# A nanobody against a BrnT family toxin

A tryptophan in a loop near the N-terminus marks the binding site on this target, a BrnT family toxin. Around it lie a tyrosine, several leucines and a scattering of charged side chains.

Target sequence: MEYEWDEAKRLSNIEKHRVDLLDALLMFESWVFTELDDRFDYGEARFRSTGMVDGVCYVLIHAERDGRKRLISAWRGGRRDQRKYQAGYARRDQSDER

Starting nanobody: QVQLQESGGGLVQAGGSLTLSCAVSGLTSKIKAMGWFRQAPGKEREFVAAIMLIVDFPYYTDSVKGRFTISRDNAKNTVFLQMNSLKPEDTAVYYCAAAKRPRARYIGRPDLYDYWGQGTQVTVSS

Modelled complex:
Amino acid sequence: MEYEWDEAKRLSNIEKHRVDLLDALLMFESWVFTELDDRFDYGEARFRSTGMVDGVCYVLIHAERDGRKRLISAWRGGRRDQRKYQAGYARRDQSDER
Amino acid sequence: QVQLQESGGGLVQAGGSLTLSCAVSGLTSKIKAMGWFRQAPGKEREFVAAIMLIVDFPYYTDSVKGRFTISRDNAKNTVFLQMNSLKPEDTAVYYCAAAKRPRARYIGRPDLYDYWGQGTQVTVSS
């Protein structure tokens, strides 16, 4: 998997959310819960992934561009995010067609 | 487990260049970051450079920015530190280090690195 980001956005994300995009992207080393982010017409498909890195829950907004995952913003997940992740994780090994 | 072997150290005149290499062997699939640290006589070990392997993203301490470059080969078993415009204050033993669970925000903290090489001496004369 190849990643890209805007460096100014990475720095502003640290200032705003106290999260480095490069720490958040480590969630993709394990199972992640991903949803389409279609709240606006961004001119591209955007996704919202929730995942865990060393016991810390992150939410990461990303897009796919030319086979690369573009990192847009990230923050620490709250209780609702954590519950959503845990519910999805519990179902990850089960067939949805049952 | 993981073994790290540095090479490329030596004596060089100020303004010169050296390339350090760190060969990585063993259970390398869990290594997520590689770093270079250095220790001058009478000083604490200090961070020099690191690379987050998943994104090939480099970090540098301020005193080496623009002069040093960290990189790795495509086989992903060797990490390099290209050192240009060397100064006498760069004189130190240089250590390669590897981390299984790095944190980008704390990439320069030696206690986050799980494996260490033996060190290679770099001496920069006036």
């Amino acid at each position: 998997m190849e990643y890209e980001w805007d460096e100014a956005k990475r720095l502003s994300n640290i200032e705003k959310h106290r999260v480095d995009l490069l720490d958040a992207l480590l969630m993709f080393e394990s199972w992640v819960f991903t949803e389409l982010d279609d709240r606006f017409d961004y001119g591209e498909a955007r996704f919202r992934s929730t995942g865990m890195v060393d016991g810390v829950c992150y939410v990461l907004i990303h897009a796919e561009r030319d086979g690369r995952k573009r990192l847009i913003s990230a923050w620490r997940g709250g209780r609702r995010d954590q519950r959503k992740y845990q519910a999805g994780y519990a179902r990850r090994d089960q067939s949805d067609e049952r | 487990q993981v073994q790290l072997q540095e090479s490329g150290g030596g004596l060089v005149q100020a303004g010169g260049s050296l390339t350090l290499s760190c060969a990585v062997s063993g259970l390398t699939s869990k290594i997520k970051a590689m770093g270079w640290f250095r220790q001058a006589p009478g000083k604490e070990r200090e961070f020099v450079a690191a690379i987050m392997l998943i994104v090939d993203f480099p970090y540098y301490t301020d005193s080496v920015k623009g002069r040093f470059t960290i990189s790795r080969d495509n086989a992903k078993n060797t990490v390099f530190l290209q050192m240009n415009s060397l100064k006498p204050e760069d004189t130190a033993v240089y250590y390669c280090a590897a981390a299984k669970r790095p944190r980008a925000r704390y990439i320069g903290r030696p206690d986050l690195y799980d494996y260490w090489g033996q060190g290679t001496q770099v001496t920069v004369s006036s």

Residues are numbered sequentially along each chain, without an antibody numbering scheme. All structures and outcomes here come from computation, and none from experiment.

In the starting model, the nanobody's CDR2 lies against the target's Y3, W5, R10, L22, L25, L26 and E29, while CDR3 meets D20, L22, D23 and D54. K32 in CDR1 forms a salt bridge with target E29. Each round mutates the working design, the best so far, and is compared with it. Mutations always refer to the nanobody.

## The CDR2 and CDR3 contacts

Problem 1. What happens when F57V in CDR2 is combined with A104G in CDR3?

Solution. The pair ranks far worse, and the model finds no reliable complex. F57 normally rests against target W5, R10 and L22, while A104 touches D20 and L22 and hydrogen-bonds through its backbone to D23. Both mutations remove contact surface, so either could be responsible.

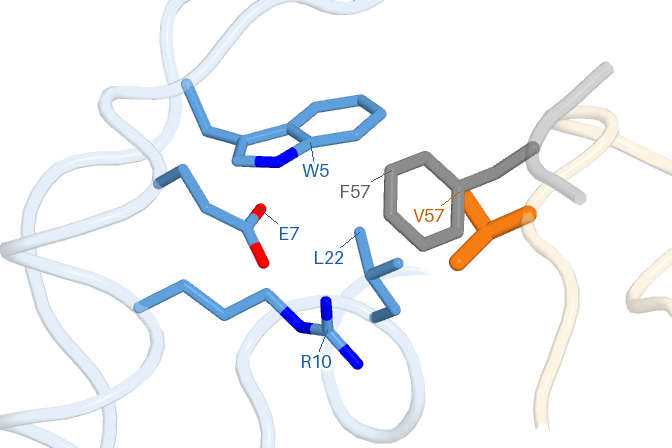
F57V is shown beside target W5, E7, R10 and L22, with the old side chain gray, the new one orange and target residues blue. Dashes in these pictures mark polar contacts in a single prediction; only those that persist from model to model count as bonds in the text.

Problem 2. How do A104S and Y106I, both in CDR3, fare?

Solution. They are predicted to boost binding and enter the working design. Serine keeps the backbone bond to target D23 and adds hydrogen bonds to D20 and D23, as suits a hydroxyl beside carboxylates. Nanobody M52 loses its packing on target L26, and R105 its backbone bond to D23. Position 106 has no consistent contact before or after, so serine is the likelier cause, though it is not isolated.

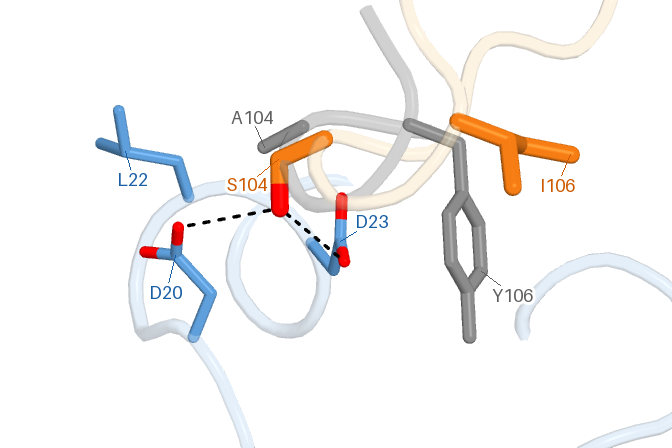
A104S and Y106I appear with target D20, L22 and D23.

Problem 3. What does P102A do in CDR3?

Solution. The ranking is essentially unchanged, and the mutation is set aside. Proline and alanine both merely graze target D23 and L26, although nanobody M52 gains contact with L22. The proline ring appears dispensable.

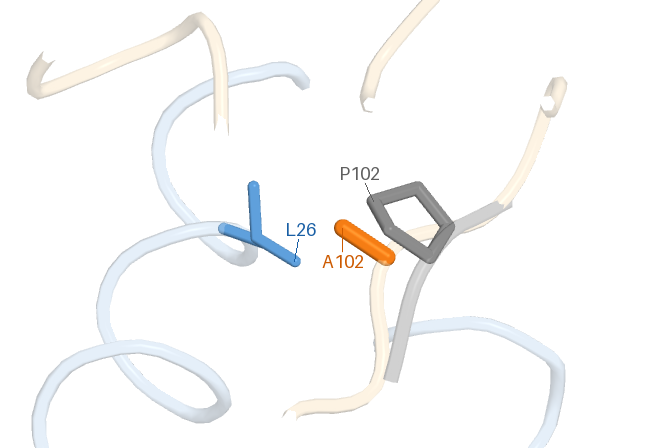
P102A is drawn beside target L26.

Problem 4. What about the neighboring mutations P102M and R103N?

Solution. This variant ranks worse. M102 only brushes target L26, and position 103 stays in faint contact with D23. Nanobody V55 gains contact with L22, but S104 loses its hydrogen bond to D20. These small shifts do not reveal which mutation is at fault.

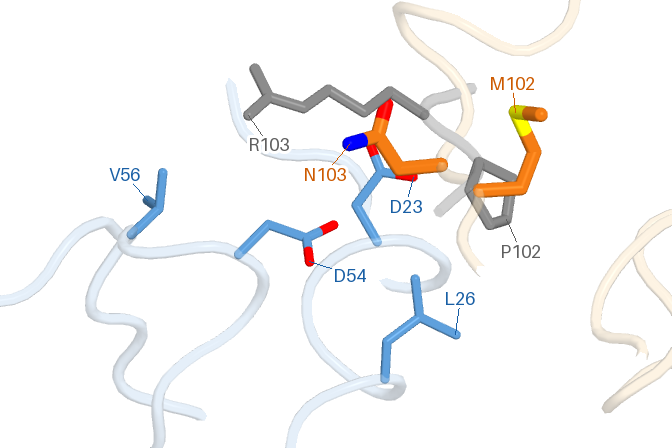
P102M and R103N appear with target D23, L26, D54 and V56.

## The W5 patch and the aspartates

Problem 5. How does the design respond to F57L with S104R?

Solution. It is far less likely to bind, by the model, which cannot place it with confidence. Leucine offers no flat ring to target W5 and R10. Arginine complements the charge of D20 and D23, but may be too long for the space serine occupies.

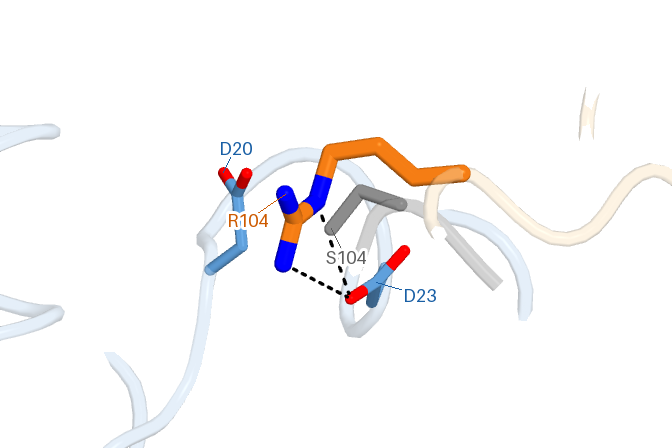
S104R is shown with target D20 and D23.

Problem 6. What follows from I54V and F57M, both in CDR2?

Solution. They are expected to hurt badly, and no dependable binding arrangement emerges. I54 lies against target Y3, L25, L26 and E29, and valine shortens that reach. Methionine replaces the rigid ring at 57 with a flexible chain. Hydrophobicity alone seems insufficient, though the two effects cannot be separated.

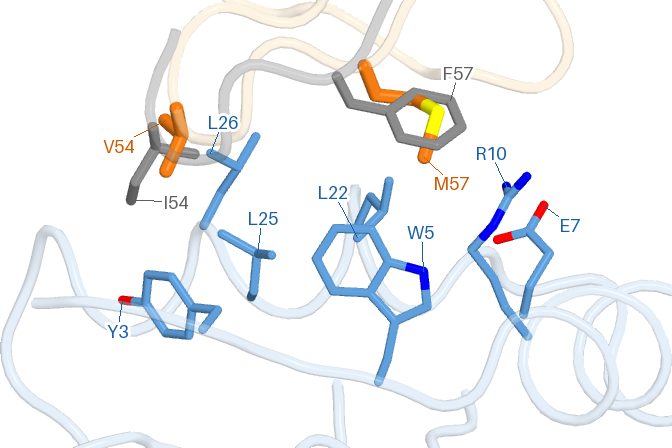
I54V and F57M appear among target Y3, W5, E7, R10, L22, L25 and L26.

Problem 7. What is the effect of F57Y together with S104R?

Solution. The design ranks far worse, with no trustworthy pose. Tyrosine retains the ring that faces target W5, so suspicion falls on arginine, which displaces the small hydrogen-bonding serine beside D20 and D23.

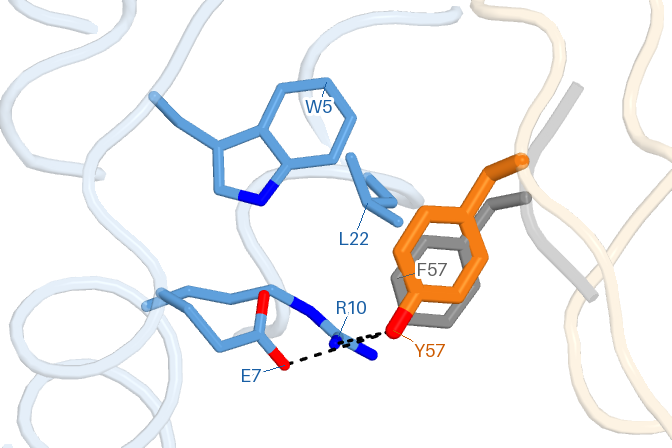
F57Y is drawn with target W5, E7, R10 and L22.

Problem 8. And if F57Y is paired with P102A?

Solution. The two rank about level with the working design and are not adopted. Y57 keeps the contacts with target W5, R10 and L22, reaches E7, and hydrogen-bonds to E7 and R10. As in round 3, A102 skims D23 and L26 while nanobody M52 gains L22. The new bonds bring no clear benefit, perhaps because they replace bonds to water. Since tyrosine is tolerated, S104R probably explains round 7.

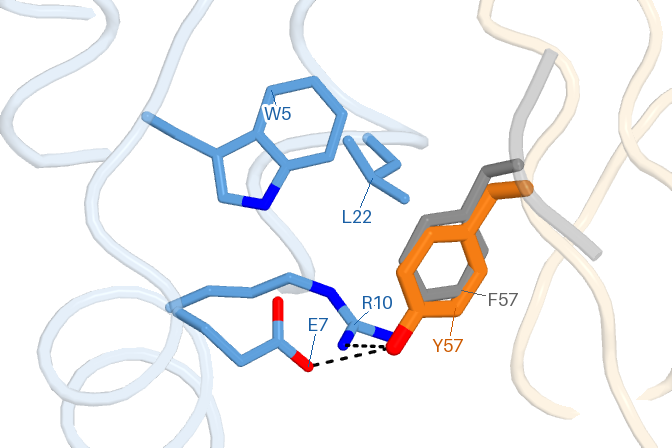
F57Y sits beside target W5, E7, R10 and L22.

Problem 9. How do the charged substitutions F57E and S104K fare?

Solution. They are predicted to diminish binding sharply, leaving the complex uncertain. Glutamate could in principle pair with target R10, and lysine with D20 or D23. However, the first gives up aromatic packing and the second puts a long chain in serine's place. Matching charges apparently cannot compensate.

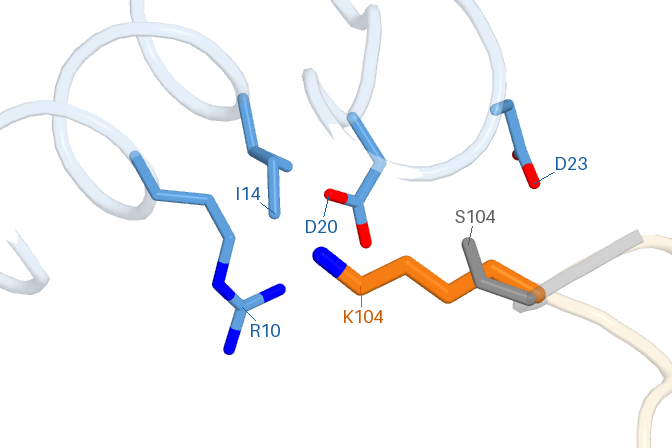
S104K, with the variant laid onto the earlier design's pose, is shown near target R10, I14, D20 and D23.

## Around the target's leucines

Problem 10. What do V55P in CDR2 and R105Y in CDR3 do?

Solution. The variant ranks far worse and has no well-defined pose. V55 lies against target Y3, W5 and L25, whereas R105 has only slight contact with D23. Proline may distort CDR2 at a close contact, but an effect of the tyrosine cannot be excluded.

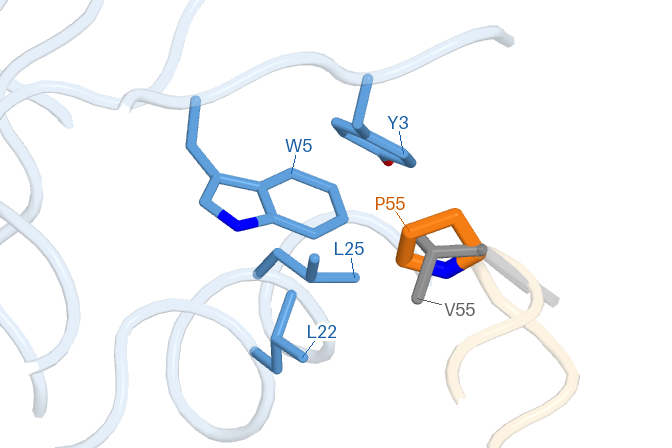
V55P appears with target Y3, W5, L22 and L25.

Problem 11. What comes of Y59Q alone, in CDR2?

Solution. The model makes binding much less likely and yields no convincing complex. Y59 hardly reaches target L22, so direct contacts do not explain this. Its ring may support the nanobody's own loops.

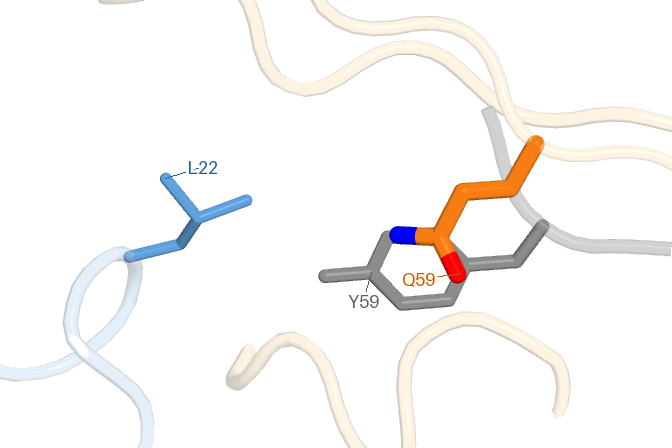
Y59Q is drawn near target L22.

Problem 12. How does M52L in CDR2 fare alongside P102A?

Solution. The pair ranks better, and both join the working design. M52 only grazes target L22 and D23, whereas L52 settles against L22, a natural hydrophobic partner for a branched side chain. Position 102 remains marginal to D23 and L26. P102A alone was neutral, so leucine probably supplies the gain.

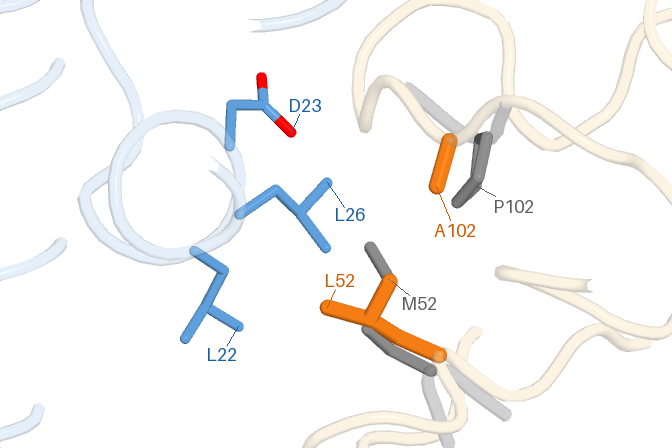
M52L and P102A are shown with target L22, D23 and L26.

Problem 13. What happens with V55D and R105S?

Solution. These mutations are expected to hurt greatly, and the model settles on no pose. V55 touches target Y3 and W5, while R105 now has no lasting target contact. Burying a carboxylate against aromatic rings is the more plausible cost, although it is not tested alone.

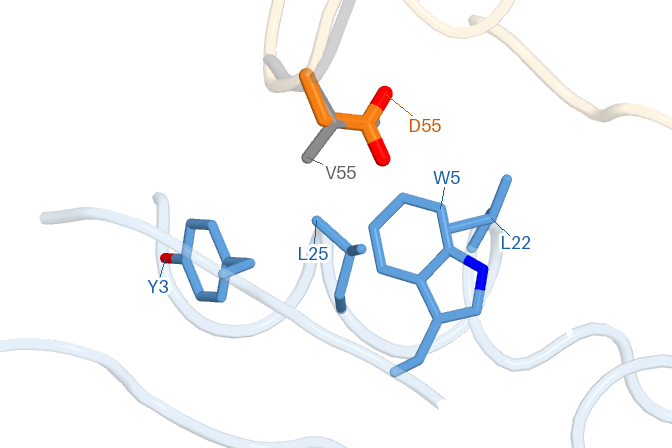
V55D, with the variant laid onto the earlier design's pose, appears near target Y3, W5, L22 and L25.

## Along CDR3 and across to CDR2

Problem 14. What is the result of F57N with A102R?

Solution. The design ranks far worse, without a credible complex. Small, polar asparagine cannot cover target W5, R10 and L22 as phenylalanine does. Arginine also adds bulk and charge where alanine just brushes D23 and L26, so both may contribute.

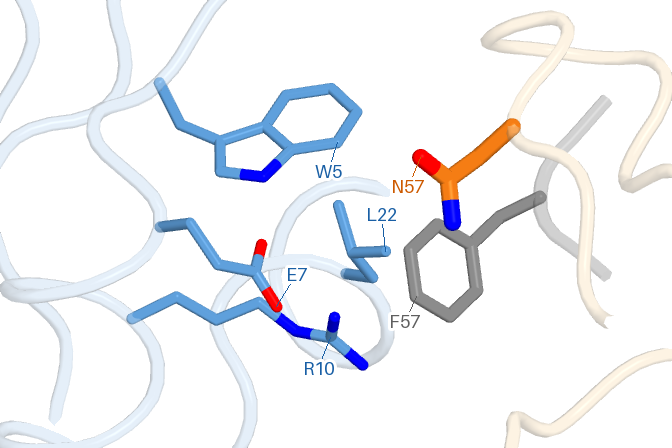
F57N is shown among target W5, E7, R10 and L22.

Problem 15. What does R103N do on its own?

Solution. It is predicted to boost binding and is carried forward. Like arginine, asparagine only skims target D23, and it adds a faint touch on Y58. Nanobody S104 even loses its hydrogen bond to D20, so the contacts do not explain the gain. The result points to P102M as the liability in round 4, although the background has since changed.

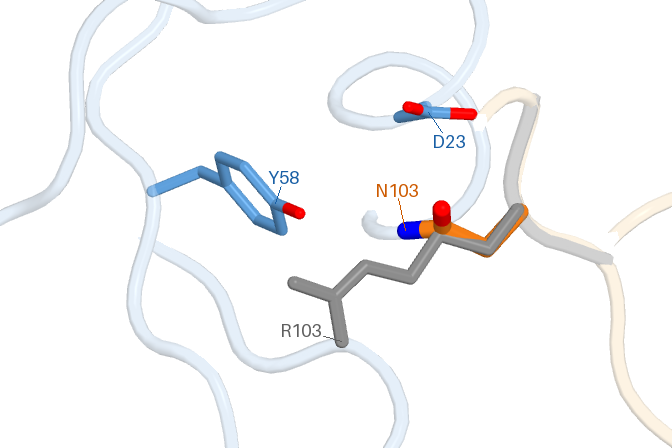
R103N appears beside target D23 and Y58.

Problem 16. How does S104N compare with the working design?

Solution. It ranks far worse. Asparagine hydrogen-bonds to target D23 and the backbone of L22, but loses serine's packing on D20 and its backbone bond to D23. Elsewhere, nanobody R101 trades packing on D54 for a salt bridge, K32 loses packing on E29, and R105 approaches the like-charged target R76. The larger side chain seems to shift the whole fit.

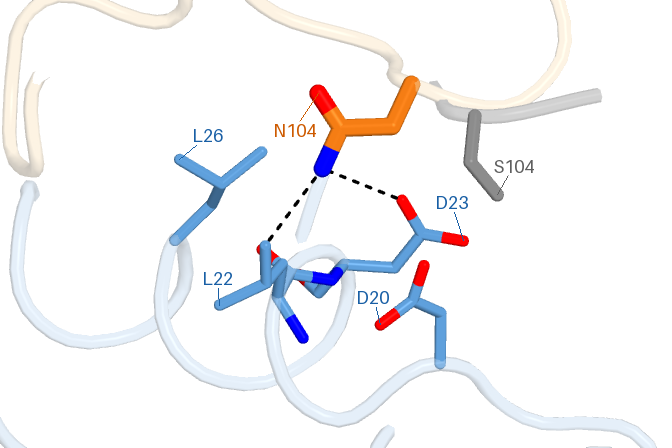
S104N is drawn with target D20, L22, D23 and L26.

Problem 17. What about A102G with N103L?

Solution. By the model, binding becomes far less likely. L103 presses against target D23 and L26, while position 102 stays peripheral, grazing D23 and L26 instead of L26 and D54. Nanobody R101 gains a salt bridge to D54 and S104 a hydrogen bond to D20, but both lose their packing on those residues, as K32 does on E29. Glycine may loosen the loop, or leucine may push it out of place.

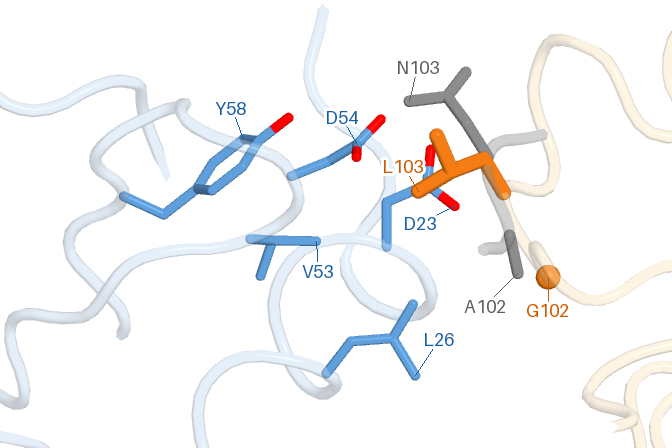
A102G and N103L appear with target D23, L26, V53, D54 and Y58.

Problem 18. What is the effect of S104D alone?

Solution. It is predicted to diminish binding severely, and no reliable pose remains. Aspartate replaces serine's hydrogen-bond donor with a negative charge beside target D20 and D23, so repulsion is the likely cause.

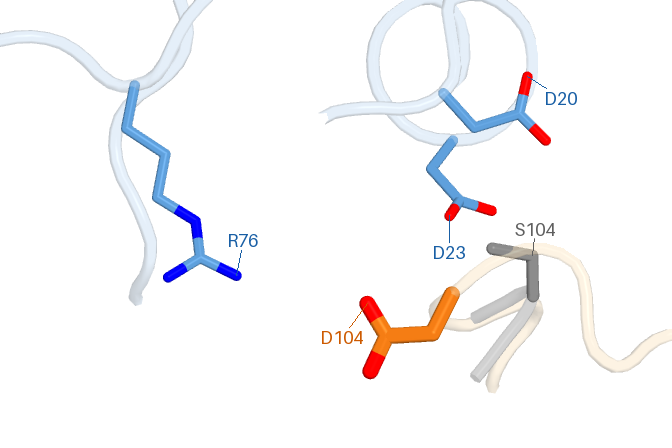
S104D is shown near target D20, D23 and R76.

## What this target wants

The best design overall comes from round 15 and carries M52L, P102A, R103N, A104S and Y106I. It ranks far better than the start, and its interface is predicted with confidence.

Final nanobody: QVQLQESGGGLVQAGGSLTLSCAVSGLTSKIKAMGWFRQAPGKEREFVAAILLIVDFPYYTDSVKGRFTISRDNAKNTVFLQMNSLKPEDTAVYYCAAAKRANSRIIGRPDLYDYWGQGTQVTVSS

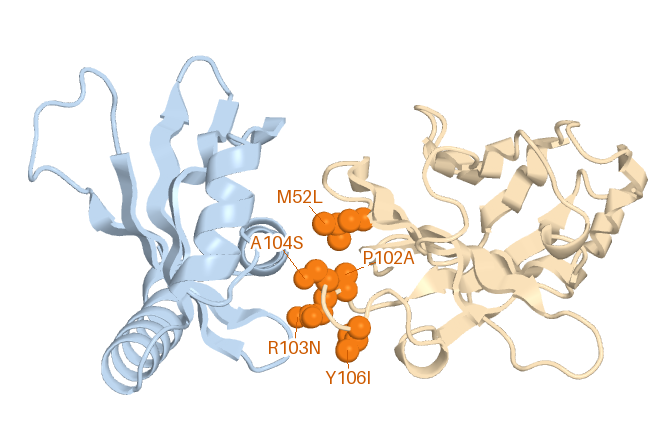
The whole final complex is shown with the target pale blue, the binder pale orange and the side chains that differ from the start as orange spheres.

The predictions favor a hydrophobic CDR2 face. Nanobody L52 meets target L22 and L26, I54 covers Y3, L25 and E29, and V55 covers Y3, W5 and L22. Position 57 appears to need an aromatic ring against W5, R10 and L22, with phenylalanine and tyrosine about equal. Every variant lacking that ring ranks far worse, though each carries a second mutation.

Beside target D20 and D23, the predictions favor a small, neutral hydrogen-bond donor, serine, at 104. Alanine suffices at 102, and asparagine is preferred to arginine at 103. Nanobody K32 against target E29 and R101 against D54 complete the interface, although neither is mutated.

The predictions argue against larger or charged residues at 104, even when the charge looks complementary, and against glutamine in place of Y59, despite its slight contact. On the weaker evidence of paired mutations, they also disfavor proline or aspartate at 55 and long side chains at 102.